User: What surface of the target does this nanobody cover? The target is a YjfI family protein from Sphingomonas.

Target sequence: MAEPWTIDALAEALRGYDGEFAVQPLEGDEPVLHVTMREHGDLAVFLSAAGDQIVASTLLWPVDEQADADAFNRFILKAQKVVPLSNFAITEVDGRDYYELVGELAAASPIEMIVLELRVLADNAISAADDLRTAFAA

Starting nanobody: QVQLQESGGGLVQPGGSLRLSCIASGRIFEIYDMGWFRQVPGKERTFVSGIFLEDGYRYYVNSVKGRFTISRDRAKNTVYLQMNSLKPEDTAVYYCAALRRGGFRFYWGQGTQVTVSS

Expert: It covers two helical stretches and adjoining loops, where hydrophobic side chains lie among charged ones. Every structure here is modelled, so each effect on binding is a prediction rather than a measurement. Numbering runs sequentially along each chain, without an antibody scheme.

User: The starting nanobody is our baseline. The first candidate has tyrosine in place of Asp55, glutamate in place of Tyr57, isoleucine in place of Leu99 and methionine in place of Phe104. Better, worse or a tie?

Expert: Far worse, as predicted. In the baseline, Asp55 and Tyr57 in CDR2 engage the target's Lys78 and Arg74, while Leu99 and Phe104 in CDR3 meet hydrophobic residues. The candidate has no reliable placement, and no single mutation can be blamed.

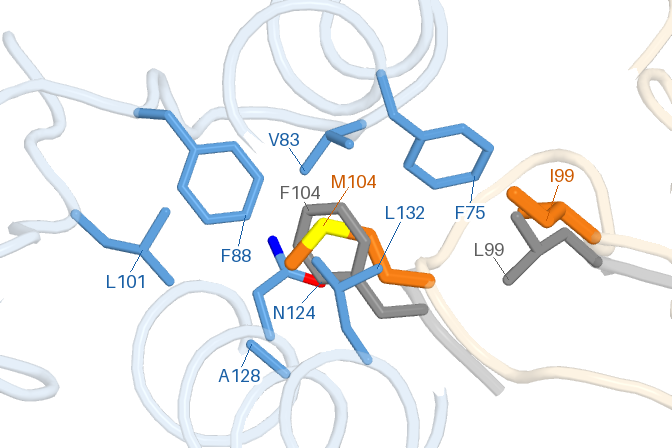
Methionine in place of Phe104 and isoleucine in place of Leu99 near target Phe75, Val83 and Phe88, with old side chains gray, new ones orange and target residues blue. Dashes in these pictures mark polar contacts in a single prediction; the text goes by what most predictions agree on, which may be fewer bonds.

User: Do isoleucine in place of Phe52 and leucine in place of Tyr59 weaken binding?

Expert: Yes, they are predicted to. Both CDR2 rings rest against the target's Phe75, and Phe52 also reaches Lys78 and Ala79. Losing both rings may thin that packing, though the candidate's position is too uncertain to tell.

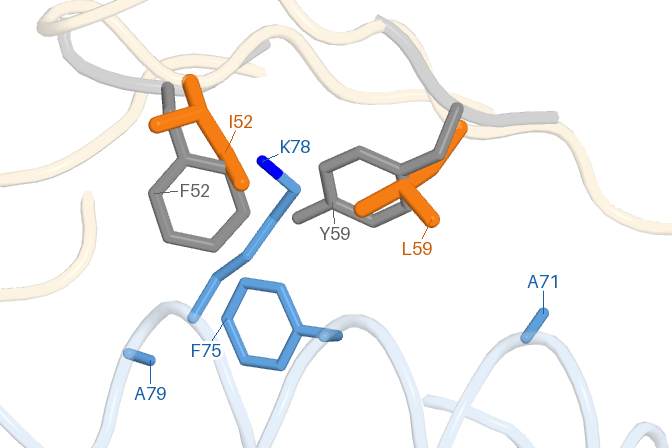
Isoleucine in place of Phe52 and leucine in place of Tyr59, near target Phe75, Lys78 and Ala79.

User: With serine in place of Phe104, does the binder attach better?

Expert: No, it is expected to attach far less well, and no dependable pose emerges. Phe104 fills a pocket lined by the target's Ile76, Val83, Phe88, Ala128 and Leu132. Small, polar serine presumably leaves it empty.

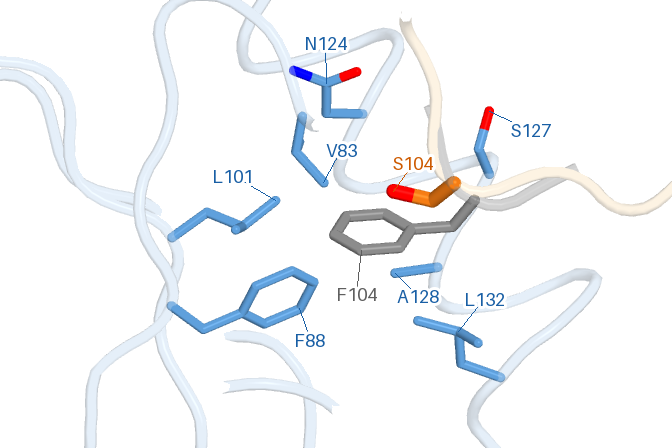
Serine in place of Phe104, among target Val83, Phe88 and Leu132.

User: Do alanine in place of Tyr32, lysine in place of Leu99, tyrosine in place of Phe104 and glutamate in place of Arg105 reduce binding?

Expert: Yes, predicted binding falls sharply, with no settled pose. Tyr32 in CDR1 normally covers the target's Ala79 and Val82, and Arg105 in CDR3 forms salt bridges with its Asp130 and Asp131. Glutamate could repel those acids, but the four effects cannot be separated.

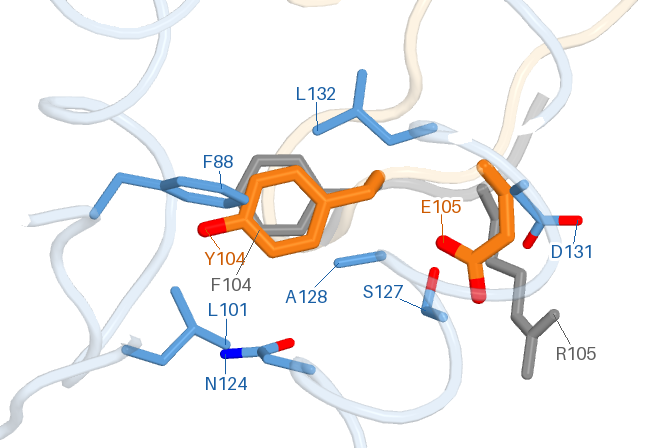
Tyrosine in place of Phe104 and glutamate in place of Arg105, near target Phe88, Asp131 and Leu132.

User: Is isoleucine in place of Leu99 tolerated alone?

Expert: Yes, with predicted affinity about unchanged. Both similarly sized hydrophobic side chains touch the target's Phe75. With no gain, the baseline keeps leucine.

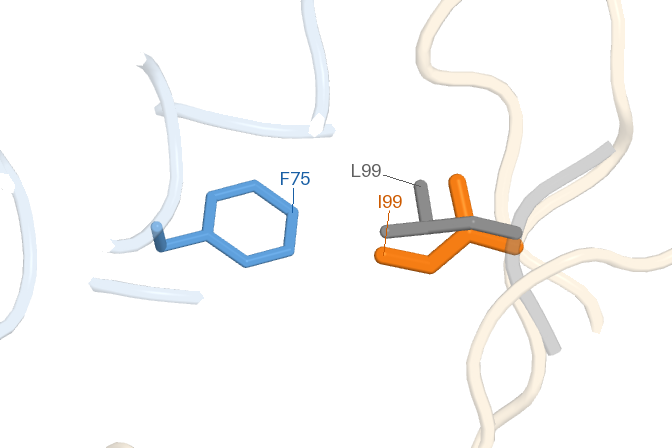
Isoleucine in place of Leu99, beside target Phe75.

User: Does tryptophan in place of Tyr57 disrupt association?

Expert: No, the model favors association. Tyrosine's hydrogen bond to the target's Arg74 disappears, but tryptophan keeps the packing against Arg74 and Lys78 and adds Phe75. The broader ring apparently outweighs the lost bond. This becomes the baseline.

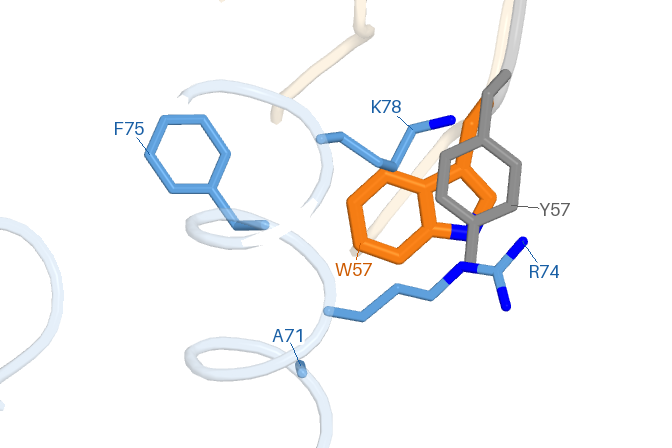
Tryptophan in place of Tyr57, against target Arg74, Phe75 and Lys78.

User: How would you tag lysine in place of Arg101: better, worse or a tie?

Expert: A predicted tie. Either CDR3 side chain lies against the target's Val82, a contact that probably needs only a hydrocarbon stem. Arginine stays.

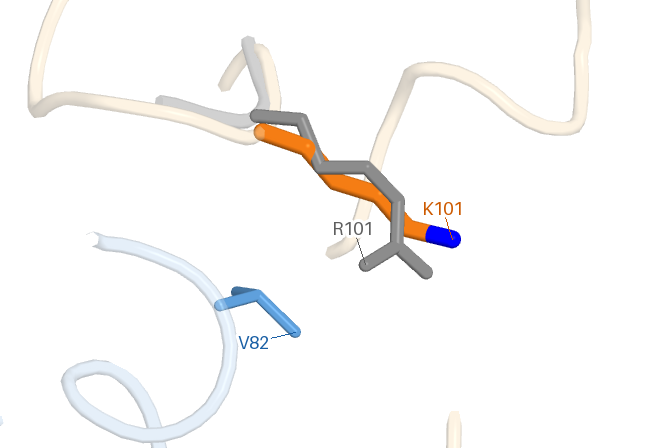
Lysine in place of Arg101, beside target Val82.

User: Do glutamate in place of Asp55 and leucine in place of Gly102 weaken binding?

Expert: Yes, greatly, in the prediction. Asp55 pairs with the target's Lys78, and Gly102 in CDR3 makes a backbone-to-backbone hydrogen bond with its Val82. A longer acid might misalign the first contact, or leucine crowd the second, but no trustworthy pose is available to decide.

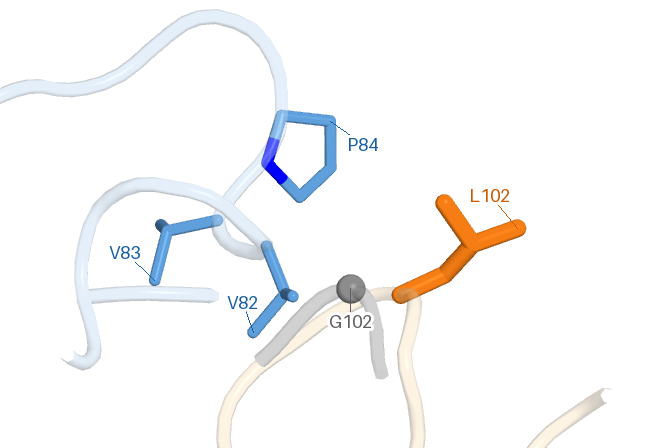
Leucine in place of Gly102, near target Val82, Val83 and Pro84.

User: Does the binder attach better with glutamate in place of Asp33?

Expert: No, modelled attachment is poorer. Aspartate in CDR1 sits against the target's Phe75, whereas glutamate only grazes it, and the binder's Tyr32 loses target Ala79. Phe104 gains contacts with the target's Leu101 and Ser127, apparently too little to compensate.

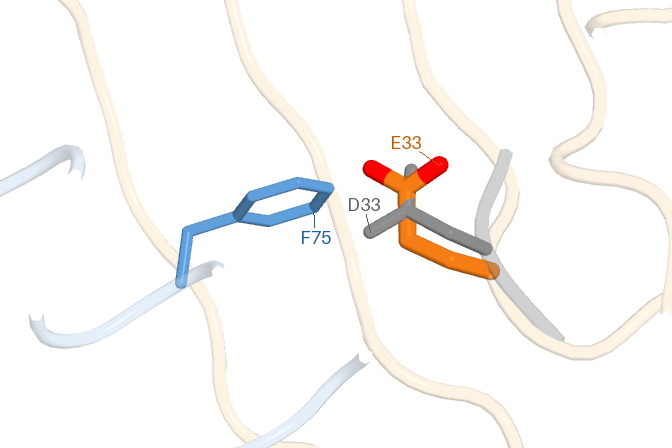
Glutamate in place of Asp33, near target Phe75.

User: Do phenylalanine in place of Leu99 and aspartate in place of Gly102 reduce binding?

Expert: Yes, computed binding drops. Phenylalanine keeps the target's Phe75 and adds Ala79, and the binder's Tyr32 and Phe104 gain contacts too. However, position 102 loses its backbone bond to target Val82. That loss may dominate, although neither mutation is isolated.

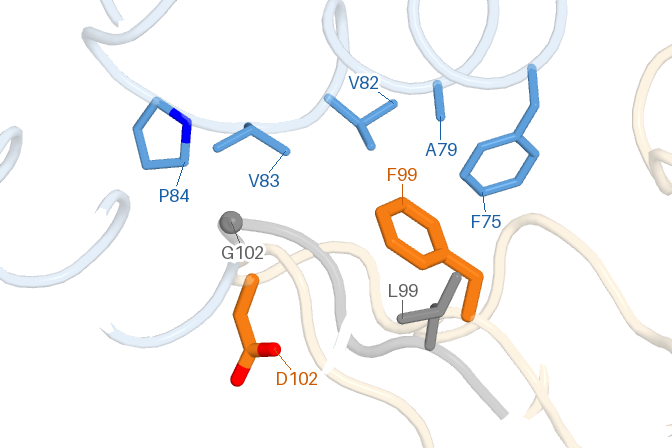
Phenylalanine in place of Leu99 and aspartate in place of Gly102, near target Phe75, Ala79 and Val82.

User: Are tyrosine in place of Asp33 and serine in place of Gly103 tolerated?

Expert: Yes, and predicted affinity improves greatly. Tyrosine keeps the contact with the target's Phe75, plausibly a better partner for a ring than for an acid. Serine in CDR3, like glycine, only brushes target Val83 and Asn124, and now Ser127 too. The binder's Tyr32 gains target Val83, while Tyr59 leaves Phe75 to hydrogen-bond with target Asp68. The pair shares the credit and joins the baseline.

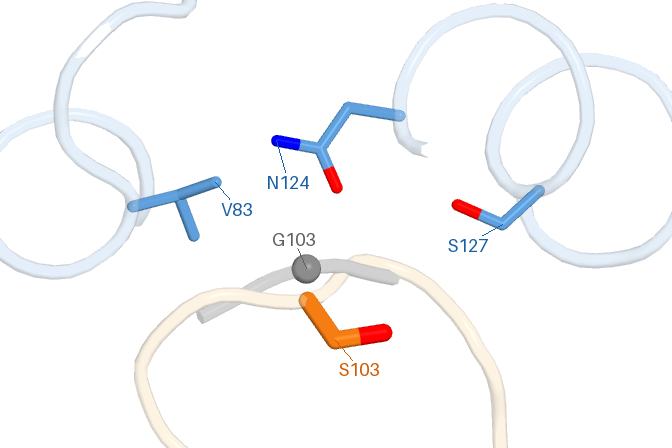
Serine in place of Gly103, near target Val83, Asn124 and Ser127.

User: Does isoleucine in place of Phe106 disrupt association?

Expert: Yes, association is predicted to suffer. Both CDR3 residues contact the target's Asp131 and bond to it through their backbone, so the local contacts don't explain the drop. The binder's Tyr32 does lose target Val83, perhaps reflecting a small shift.

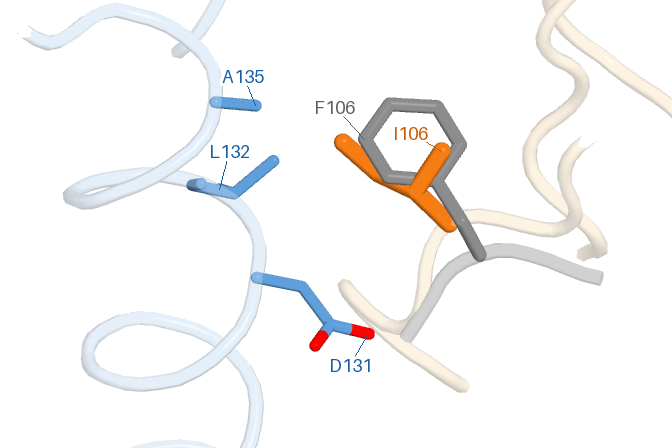
Isoleucine in place of Phe106, near target Asp131, Leu132 and Ala135.

User: Better, worse or a tie for phenylalanine in place of Tyr32 with histidine in place of Arg105?

Expert: Far worse, by prediction. Phenylalanine keeps the target's Ala79 and Val82 but loses Val83. Histidine, shorter and mostly uncharged, gives up arginine's salt bridges to target Asp130 and Asp131. That seems the likelier cause, though the mutations come together.

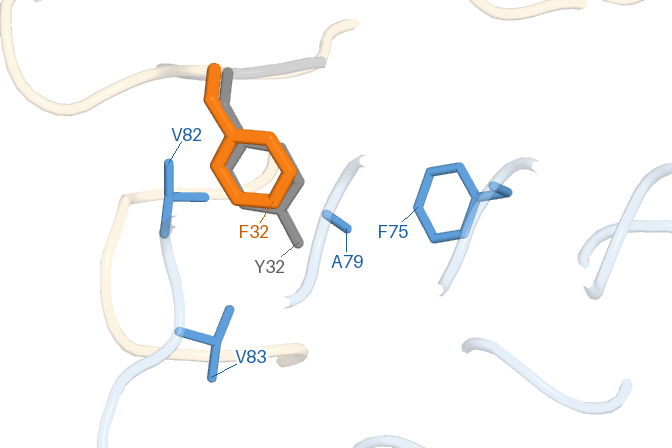
Phenylalanine in place of Tyr32, near target Ala79, Val82 and Val83.

User: Do glutamate in place of Leu99 and aspartate in place of Phe104 weaken binding?

Expert: Yes, severely, the model suggests, and it finds no convincing pose. Acids replace the hydrophobic groups beside the target's Phe75 and inside its Phe88 pocket, where burying charge is probably costly.

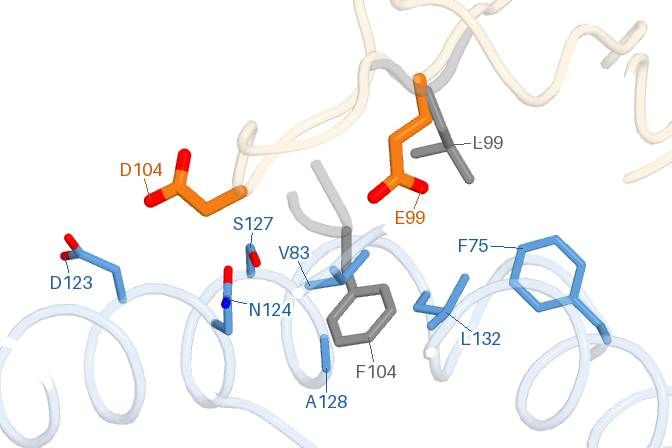
Aspartate in place of Phe104 and glutamate in place of Leu99, laid onto the baseline pose near target Phe75, Val83 and Leu132.

User: Does the binder attach better with tryptophan in place of Asp55?

Expert: No, predicted attachment is far poorer, and the placement is unresolved. Tryptophan cannot form aspartate's salt bridge with the target's Lys78, and its bulk may also fit badly.

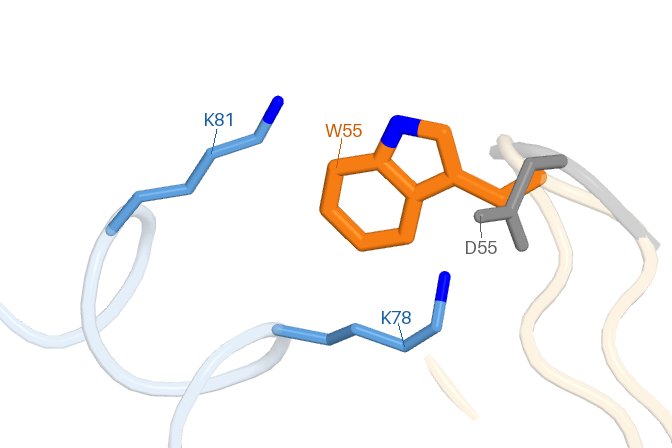
Tryptophan in place of Asp55, laid onto the baseline pose near target Lys78 and Lys81.

User: Do glutamate in place of Phe29, serine in place of Glu30, leucine in place of Phe52 and tryptophan in place of Phe104 reduce binding?

Expert: No, they increase predicted binding. CDR1 positions 29 and 30 make no lasting target contact before or after. Leu52 retains only the target's Lys78, and Leu99 loses target Phe75. Trp104, however, keeps the pocket contacts and adds the target's Phe75, Ile76, Ala79 and Gln80. Fuller packing is a plausible explanation, but all four mutations enter the baseline together.

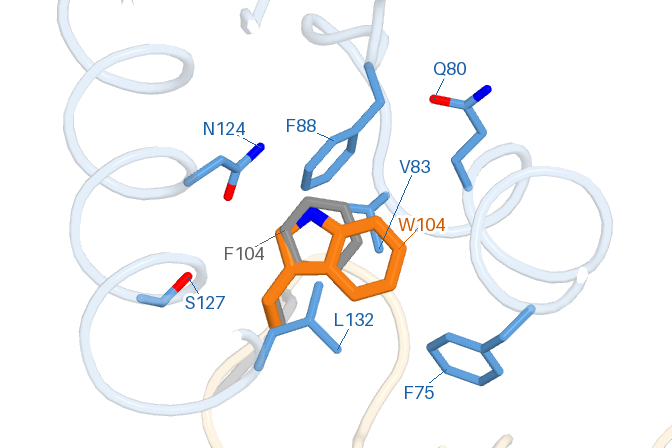
Tryptophan in place of Phe104, among target Phe75, Gln80, Val83, Phe88 and Leu132.

User: Which design is best overall?

Expert: That candidate, which is predicted to bind far better than the start and has a confidently modelled interface. It carries Glu29, Ser30, Tyr33, Leu52, Trp57, Ser103 and Trp104.

Final sequence: QVQLQESGGGLVQPGGSLRLSCIASGRIESIYYMGWFRQVPGKERTFVSGILLEDGWRYYVNSVKGRFTISRDRAKNTVYLQMNSLKPEDTAVYYCAALRRGSWRFYWGQGTQVTVSS

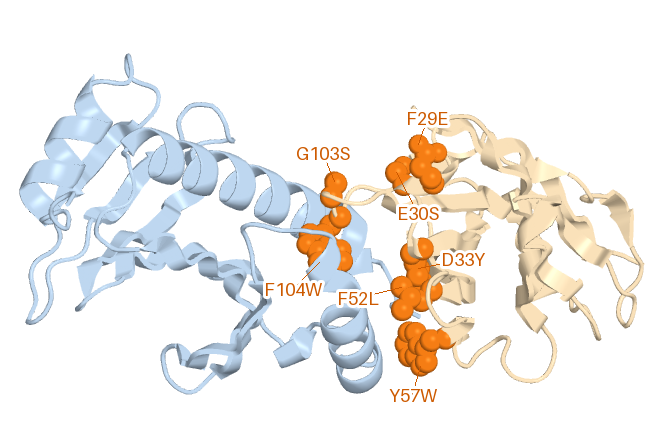
The final complex, with the target pale blue, the binder pale orange and side chains that differ from the start as orange spheres.

User: What does this target want from a binder?

Expert: The predictions favor a large hydrophobic ring at binder position 104, filling the pocket around the target's Val83, Phe88 and Leu132, with Tyr33 and Trp57 against its Phe75. Around that core, they favor complementary charges: the binder's Asp55 facing Lys78, Glu54 facing Lys81, and Arg105 facing Asp130 and Asp131.

They also support keeping the binder's Tyr32, Phe106 and Gly102, whose backbone bonds to target Val82. Positions 99 and 101 accept conservative swaps. The changes to avoid are small polar or acidic residues at 104, a longer acid at 33, and mutations that give up the salt bridges at 55 or 105.